# Mutations in a minibinder against a DUF7700 domain-containing protein

The target was a DUF7700 domain-containing protein from Myxococcia, and the sequence used may represent a single domain of it. The binder was a 71-residue helical miniprotein.

Target sequence: MAETVYTVAPIPPDPEHTTYVDAGSVSFGIEYRLLDDAQLAANYQGADMDEIRGALQDKQVQEVEDNGISIHVIAKVDGHEYLRFDCFENGPHYHYIEPSGEKQTIVDYDEGALGDMVEWTIDQLRTRLAEMLERAGGATIAASLESARIEIGLTELAGLIDESRTRLAAERRRS

Starting binder: RSRRALLRFLFHRLAIAVRRLPGRERRAAVEPAQRALRRGDPRGFRRVARDFARSGNRSVLRLFDRLFGRR

Modelled complex:
């Protein structure tokens, strides 16, 4: 799978659309991501926001669309998001996000080779979470994982994901 | 100061737009755009946006020109 290194921090989870599940030393976040230009611009306050809003009124600028379920892994001790799984219909990928905020590695997800990304993600969190945290620079977080709490958290997370996928499918049928 | 923030916005917009490209093509846009952002170099960023516009997606270049007053 192709990897790309970015030296820019990812856009943080949208707190209004993200639900968190307790899993011990980490929390799992599920975000129903409907990212458009307005929501992207909201991360740039003040004078920058006015300039961006003005530019976005150009009807020849195609609106971006970044839709799907994002799954976040956030350590409680430092509040840092170490892993993000963007289970998007278009361009699925996942992130290793180093705590310095200066480096993230984005890995393409090959749905043809690996199947449904949500199911793959739950499997990765169950079987490889420590390894993935270590790769993201979270070795101390990996060492503090509590298997029983992770499994309880994953069960709750899977239920929330099923609810979000049902809502997303219903919204598409109404359009 | 708003110049760097505007470039960061444009970079995120570019990153979304190139997500579906093969990794080599995506990196060819992303790496020089990141360098331009780190340096606060709008002209360098515009060159990347112009090169990317040849693929048929002109939105990043158009946004750049609106934000930096090219038209």

The site spanned target helices bearing Asp37, Leu40, Ile52 and Leu56, strands bearing Thr4, Tyr6, Asp66 and Asp108, and nearby loops. The binder met it mainly through helices 1, 2 and 4.

All structures and outcomes were computed, and none was checked by experiment. Each step mutated the best design so far, called the incumbent, and was compared with it.

## Step 1: Arg38Leu

Arg38, in binder helix 2, only grazed target Thr7. With Arg38Leu, the predicted complex stayed about as strong as before, and the mutation was not kept. Leucine was just as marginal against Thr7, suggesting that this peripheral position needed no charge.

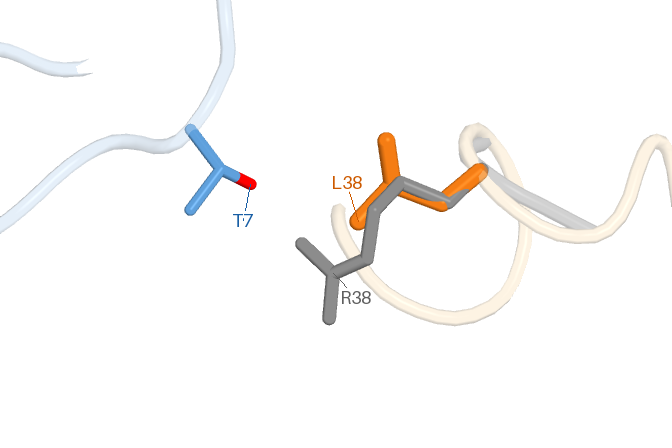
Arg38Leu near target Thr7, with the old side chain in gray, the new one in orange and target residues in blue. The close-ups each come from a single predicted structure, whose polar contacts are dashed; a bond that most other predictions lack is treated as absent in the text.

## Step 2: Val30Asp + Gln34Trp

In binder helix 2, Val30 packed against target Thr4 and Tyr6, while Gln34 touched Tyr6 and hydrogen-bonded to the backbone of target Val5 and Thr7. Predicted binding deteriorated, and the pair was dropped. No reliable pose emerged. A charge in a packed position or the loss of glutamine's hydrogen-bonding amide could each have been responsible.

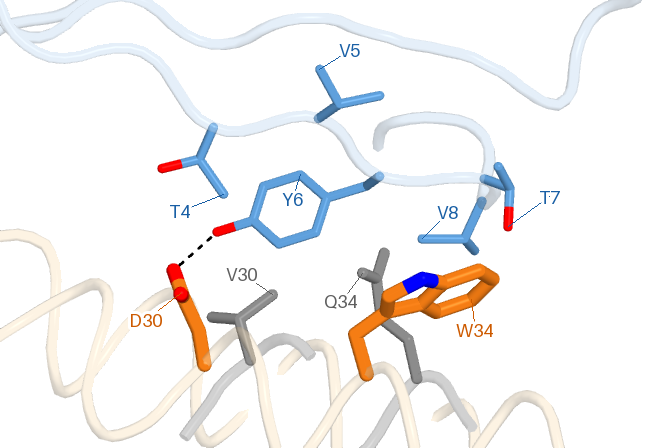
Val30Asp + Gln34Trp beside target Thr4, Val5, Tyr6, Thr7 and Val8.

## Step 3: Leu67Ala

Leu67, in binder helix 4, rested on target Glu51, Ile52 and Ala55. Leu67Ala was predicted to make the binder neither tighter nor looser and was not kept. Alanine retained only Ile52, but binder Leu6 and Phe9 gained packing on target Met49, which may have compensated.

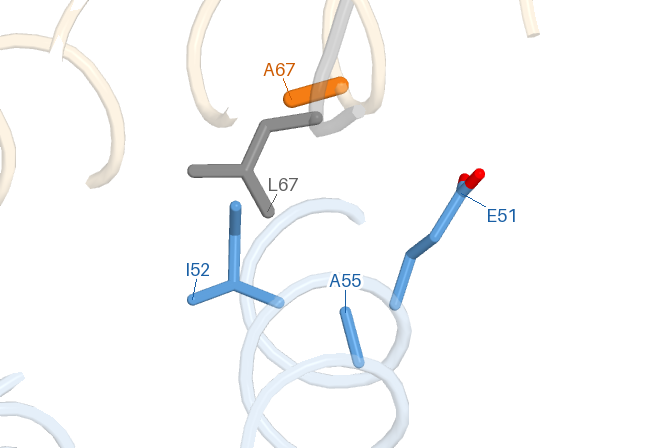
Leu67Ala beside target Glu51, Ile52 and Ala55.

## Step 4: Arg8Ala + Arg26Lys

Arg8, in binder helix 1, packed on target Tyr44. Arg26, in helix 2, hydrogen-bonded to target Thr4 and formed a salt bridge with target Asp108. The pair appeared favorable to predicted binding and entered the incumbent. Ala8 only brushed Tyr44, and Lys26 kept the salt bridge without the hydrogen bond. These reduced contacts did not explain the gain, and neither mutation could be credited alone.

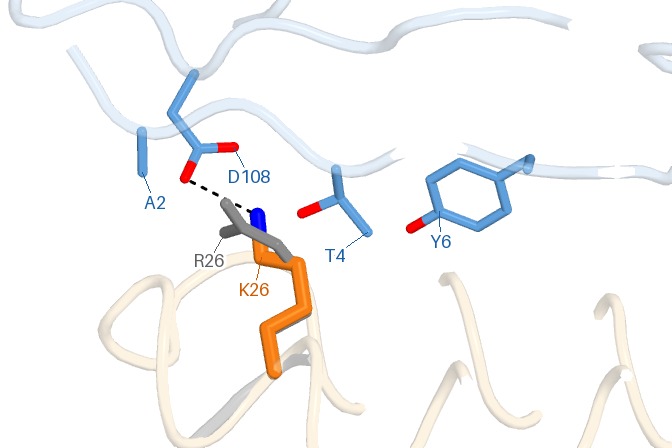
Arg26Lys with target Ala2, Thr4, Tyr6 and Asp108.

## Step 5: Ala5Gly

Ala5, in binder helix 1, lay at the fringe of target Tyr44 and Asp48. The Ala5Gly variant was expected to bind on par with the incumbent, so alanine stayed. Glycine made the same faint contacts, implying that the methyl group contributed little in this design.

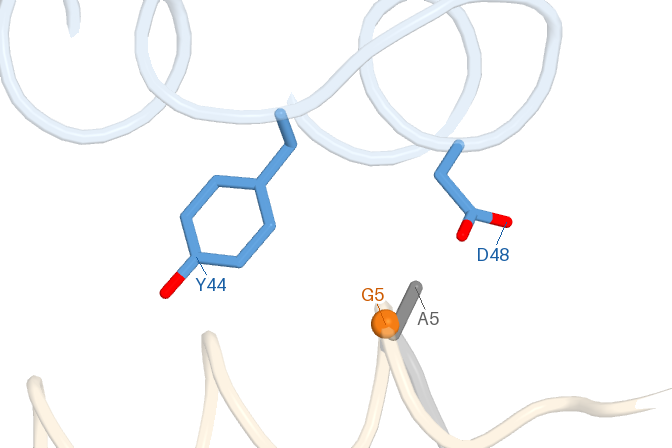
Ala5Gly near target Tyr44 and Asp48.

## Step 6: Lys26Asp + Leu63Asp

Binder Lys26 paired with target Asp108, and Leu63, in helix 4, packed on target Ala55, Leu56 and Val61. The double mutation sharply reduced predicted binding and was discarded. The binder could not be placed with confidence. Asp26 would probably repel Asp108, and Asp63 would press a charge into a hydrophobic patch, but their effects were not separated.

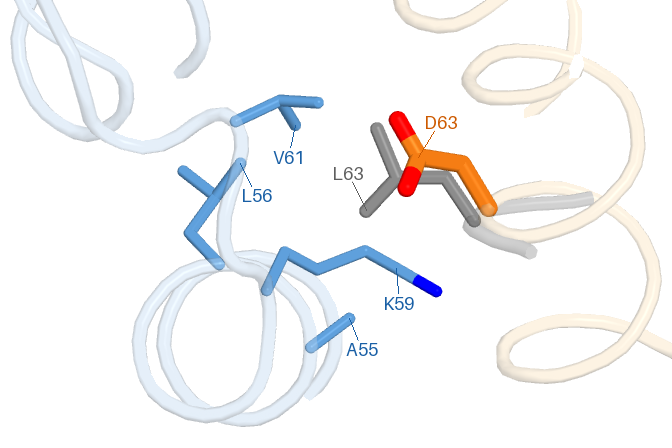
Leu63Asp with target Ala55, Leu56, Lys59 and Val61.

## Step 7: Phe9Tyr

Phe9, in binder helix 1, packed among target Leu40, Tyr44, Ile52 and Leu56, and its backbone hydrogen-bonded to Tyr44. Owing to Phe9Tyr, the modelled complex strengthened, and the mutation was carried forward. Tyrosine gave up Leu56 and the backbone bond but reached target Ala41, while binder Ala5 and Leu6 settled onto the target loop around Ala47. Later models showed Tyr9 hydrogen-bonding to target Asp37, so the hydroxyl may have suited the polar rim of this hydrophobic patch.

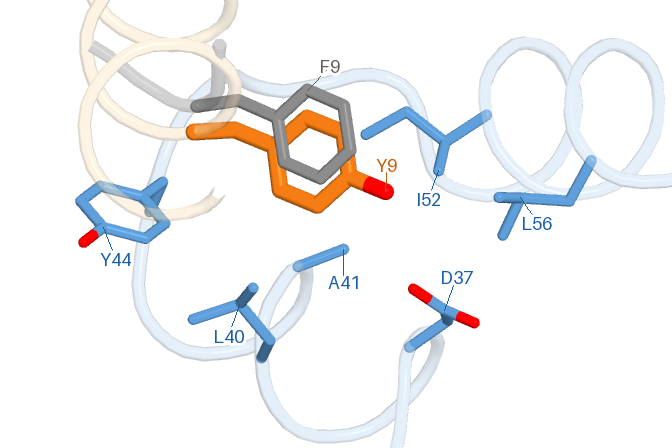
Phe9Tyr among target Asp37, Leu40, Ala41, Tyr44, Ile52 and Leu56.

## Step 8: Arg27Thr

Arg27, in binder helix 2, hydrogen-bonded to the backbone of target Glu3 and packed on target Thr4. Predicted binding fell below the incumbent's, and arginine was retained. Threonine scarcely reached Thr4 and was probably too short to bond to the strand. The salt bridge from binder Arg66 to target Asp58 also disappeared.

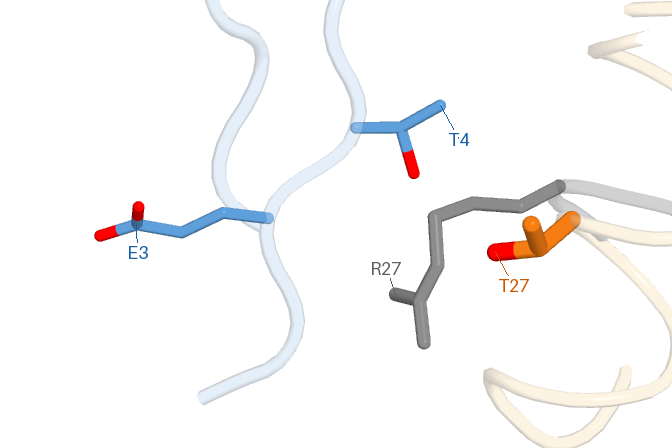
Arg27Thr beside target Glu3 and Thr4.

## Step 9: Ser59Asp

Ser59, in binder helix 4, touched target Val61 and hydrogen-bonded to the backbone of target Gln62. Ser59Asp likely made a tighter binder, according to the prediction, and was adopted. Aspartate kept both interactions, and binder Arg62 gained packing on Val61. A carboxylate may accept a backbone hydrogen bond better than a hydroxyl, although the contacts alone did not establish the cause.

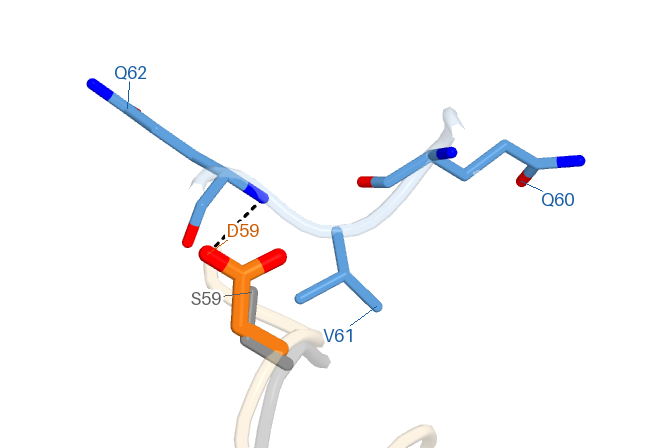
Ser59Asp beside target Gln60, Val61 and Gln62.

## Step 10: Ile16Phe

Ile16, in binder helix 1, packed on target Val64 and Asp66. Ile16Phe proved strongly unfavorable to computed binding and was rejected. The ring kept Val64 but exchanged Asp66 for target Leu35, and binder Ala5, Leu6 and His12 lost packing along the same helix. The larger side chain may have shifted helix 1 in its seat.

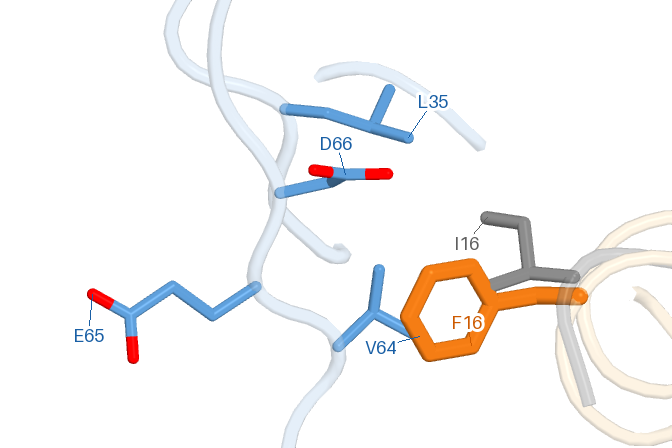
Ile16Phe with target Leu35, Val64, Glu65 and Asp66.

## Step 11: Leu63Tyr

Binder Leu63 sat on the hydrophobic patch of target Ala55, Leu56 and Val61. The Leu63Tyr variant was expected to bind far more weakly than the incumbent and was set aside. Tyrosine touched the same residues, but binder Tyr9 lost its hydrogen bond to target Asp37, and binder Ile16 and Arg20 lost packing. The patch seemed to suit a nonpolar side chain of moderate size, consistent with step 6.

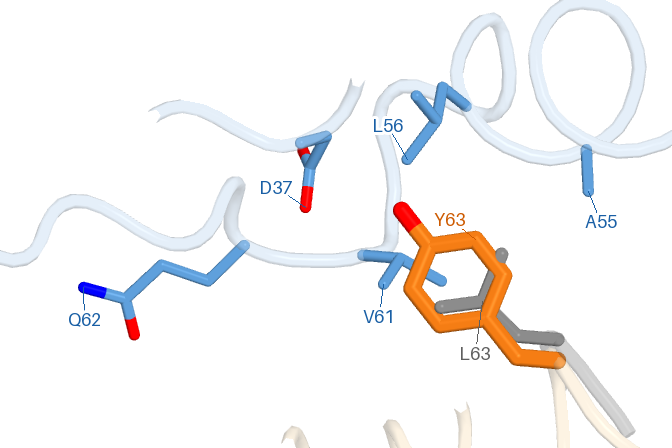
Leu63Tyr with target Asp37, Ala55, Leu56, Val61 and Gln62.

## Step 12: Leu6Pro + Asp59Trp

Leu6, in binder helix 1, packed on target Ala47 and Ile52, while binder Asp59 touched target Val61 and bonded to the backbone of target Gln62. Together the mutations greatly reduced predicted binding, and neither was kept. Pro6 traded Ala47 for target Asp48, and Trp59 packed on Val61 and Gln62 without the hydrogen bond. Either that loss or distortion of helix 1 by proline could have been the cause.

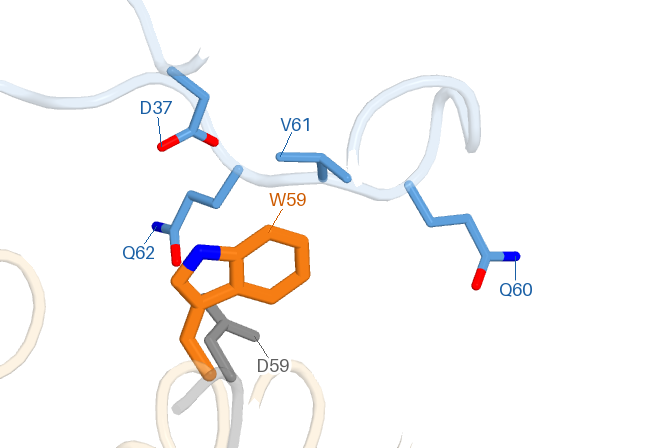
Asp59Trp with target Asp37, Gln60, Val61 and Gln62.

## Step 13: Lys26Phe

Binder Lys26 formed a salt bridge with target Asp108. With Lys26Phe, the modelled complex weakened, so lysine stayed. Phenylalanine found no stable contact with the target. Arginine and lysine had both paired with Asp108, whereas the aspartate and phenylalanine variants fared worse, pointing to a preference for positive charge.

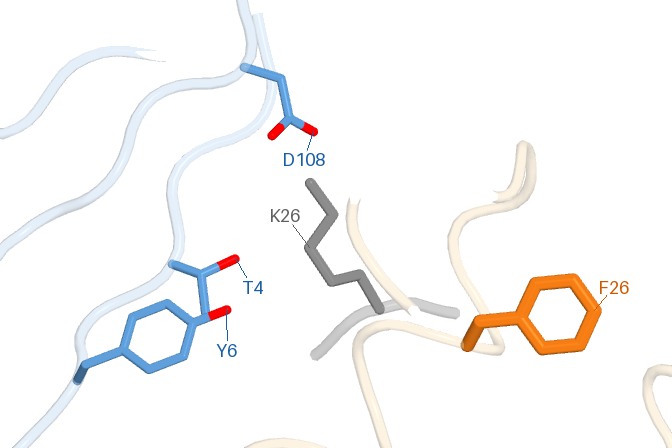
Lys26Phe near target Thr4, Tyr6 and Asp108.

## Step 14: Arg13Trp

Arg13, in binder helix 1, formed a salt bridge with target Asp37 and hydrogen-bonded to the backbone of target Gln62. Predicted binding deteriorated steeply, and the mutation was discarded. The models gave no dependable placement. A rigid, neutral indole presumably could not link the acidic side chain and the loop backbone as arginine had.

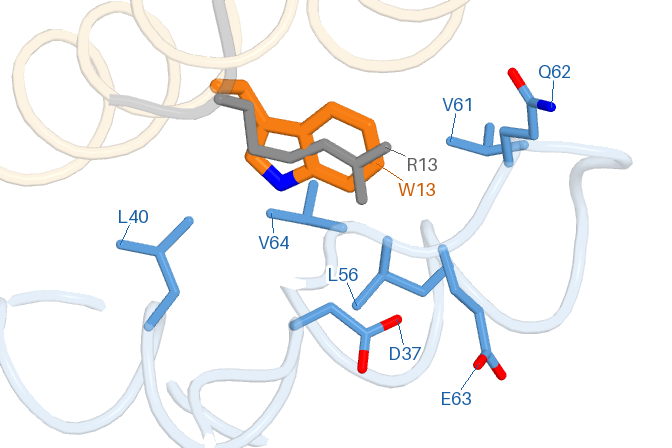
Arg13Trp with target Asp37, Leu40, Leu56, Gln62 and Val64.

## Step 15: Ala5Gly

Binder Ala5 now packed on target Tyr44, Gly46 and Ala47, in an incumbent that had acquired Tyr9 and Asp59 since step 5. This time Ala5Gly was predicted to make a tighter binder and was carried forward. Glycine only skimmed the target loop from Tyr44 to Ala47, and binder Gln34 gained a hydrogen bond to target Thr7. Removing the methyl may have eased a close approach to the loop, though the contacts left this uncertain.

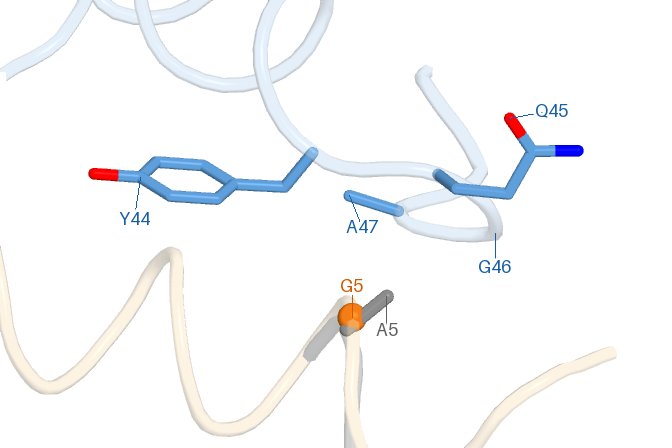
Ala5Gly beside target Tyr44, Gln45, Gly46 and Ala47.

## Step 16: Arg54His

Arg54, in binder helix 3, had no persistent contact with the target. Arg54His appeared inconsequential for predicted binding and was not adopted. Histidine also stayed clear, as would be expected outside the interface.

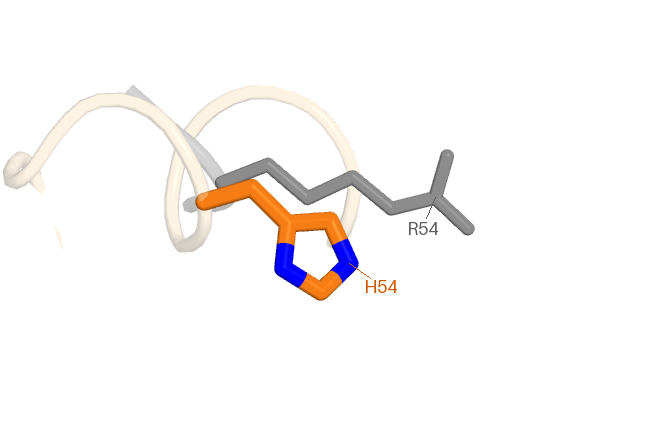
Arg54His, with no target residue close enough to be drawn.

## Step 17: Asn57Phe

Asn57, in the binder loop before helix 4, held no lasting contact with the target. The Asn57Phe variant was expected to bind about as well as the incumbent, which remained unchanged. The ring found no partner, probably because it lay too far from the target surface.

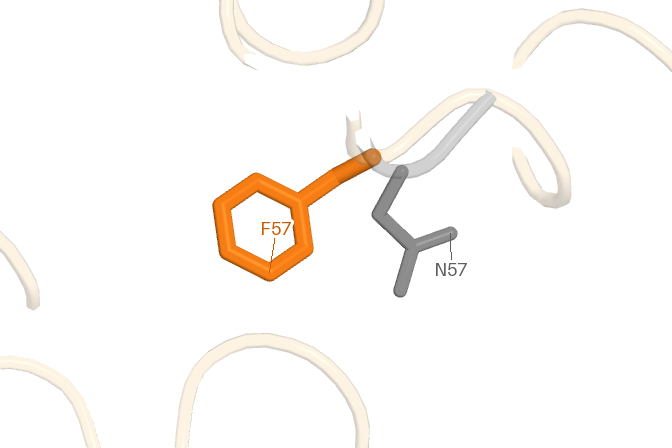
Asn57Phe, with no target residue near enough to show.

## Step 18: Arg20Leu + Gln34Phe

Arg20, in the binder loop after helix 1, hydrogen-bonded to target Asn90 and the backbone of target Glu89, and packed on Asn90 and Gly91. Binder Gln34 bonded to target Val5 and Thr7 and packed on Tyr6. The pair cut predicted binding severely and was rejected. No credible pose was obtained. Neither new side chain could form the former hydrogen bonds, but the loss could not be assigned to one position.

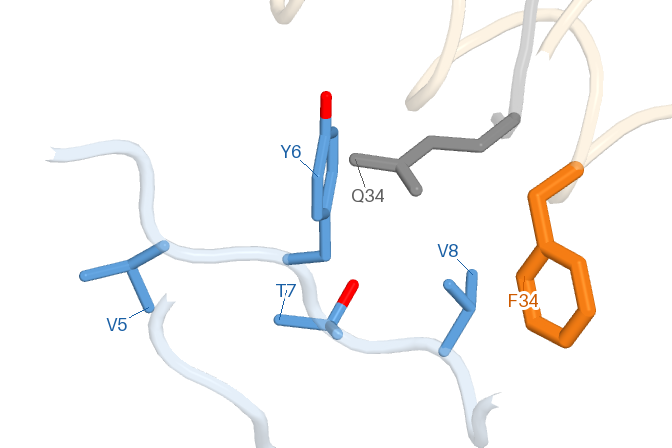
Gln34Phe beside target Val5, Tyr6, Thr7 and Val8.

## The resulting design

The best design overall came from step 15 and carried Ala5Gly + Arg8Ala + Phe9Tyr + Arg26Lys + Ser59Asp. It was predicted to bind far better than the starting design, with a confidently modelled interface.

Final binder: RSRRGLLAYLFHRLAIAVRRLPGREKRAAVEPAQRALRRGDPRGFRRVARDFARSGNRDVLRLFDRLFGRR

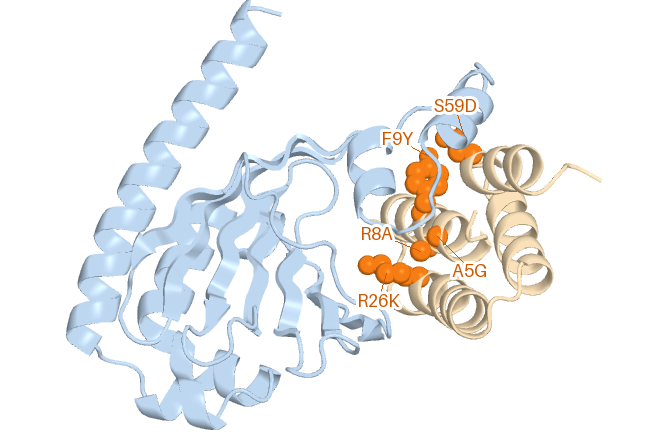
The final complex, with the target in pale blue, the binder in pale orange and the side chains that differ from the start as orange spheres.

## What the predictions favored

Binder helix 1 carried much of the interface. The predictions favored tyrosine at position 9, against target Leu40, Ile52 and Asp37; arginine at 13, linking target Asp37 and Gln62; and a compact isoleucine at 16, on target Val64. Glycine at 5 helped only in the later background. Binder Phe11, His12 and Arg19 also made contacts but were never varied.

Along helix 2, the models preferred a positive charge at 26 for target Asp108 and a long hydrogen-bond donor at 27 for the target Glu3 backbone. In helix 4, they preferred aspartate over serine at 59, facing the target Gln62 backbone, and leucine at 63 on the hydrophobic patch. Keeping binder Leu6, Arg20, Val30 and Gln34 looked prudent, although each was changed only in pairs. Binder positions 38, 54, 57 and 67 tolerated the substitutions tried.

The predictions argued against bulky aromatics at binder positions 13, 16 and 63, and against replacing side chains that bonded to the target's acidic groups or backbone with ones that could not.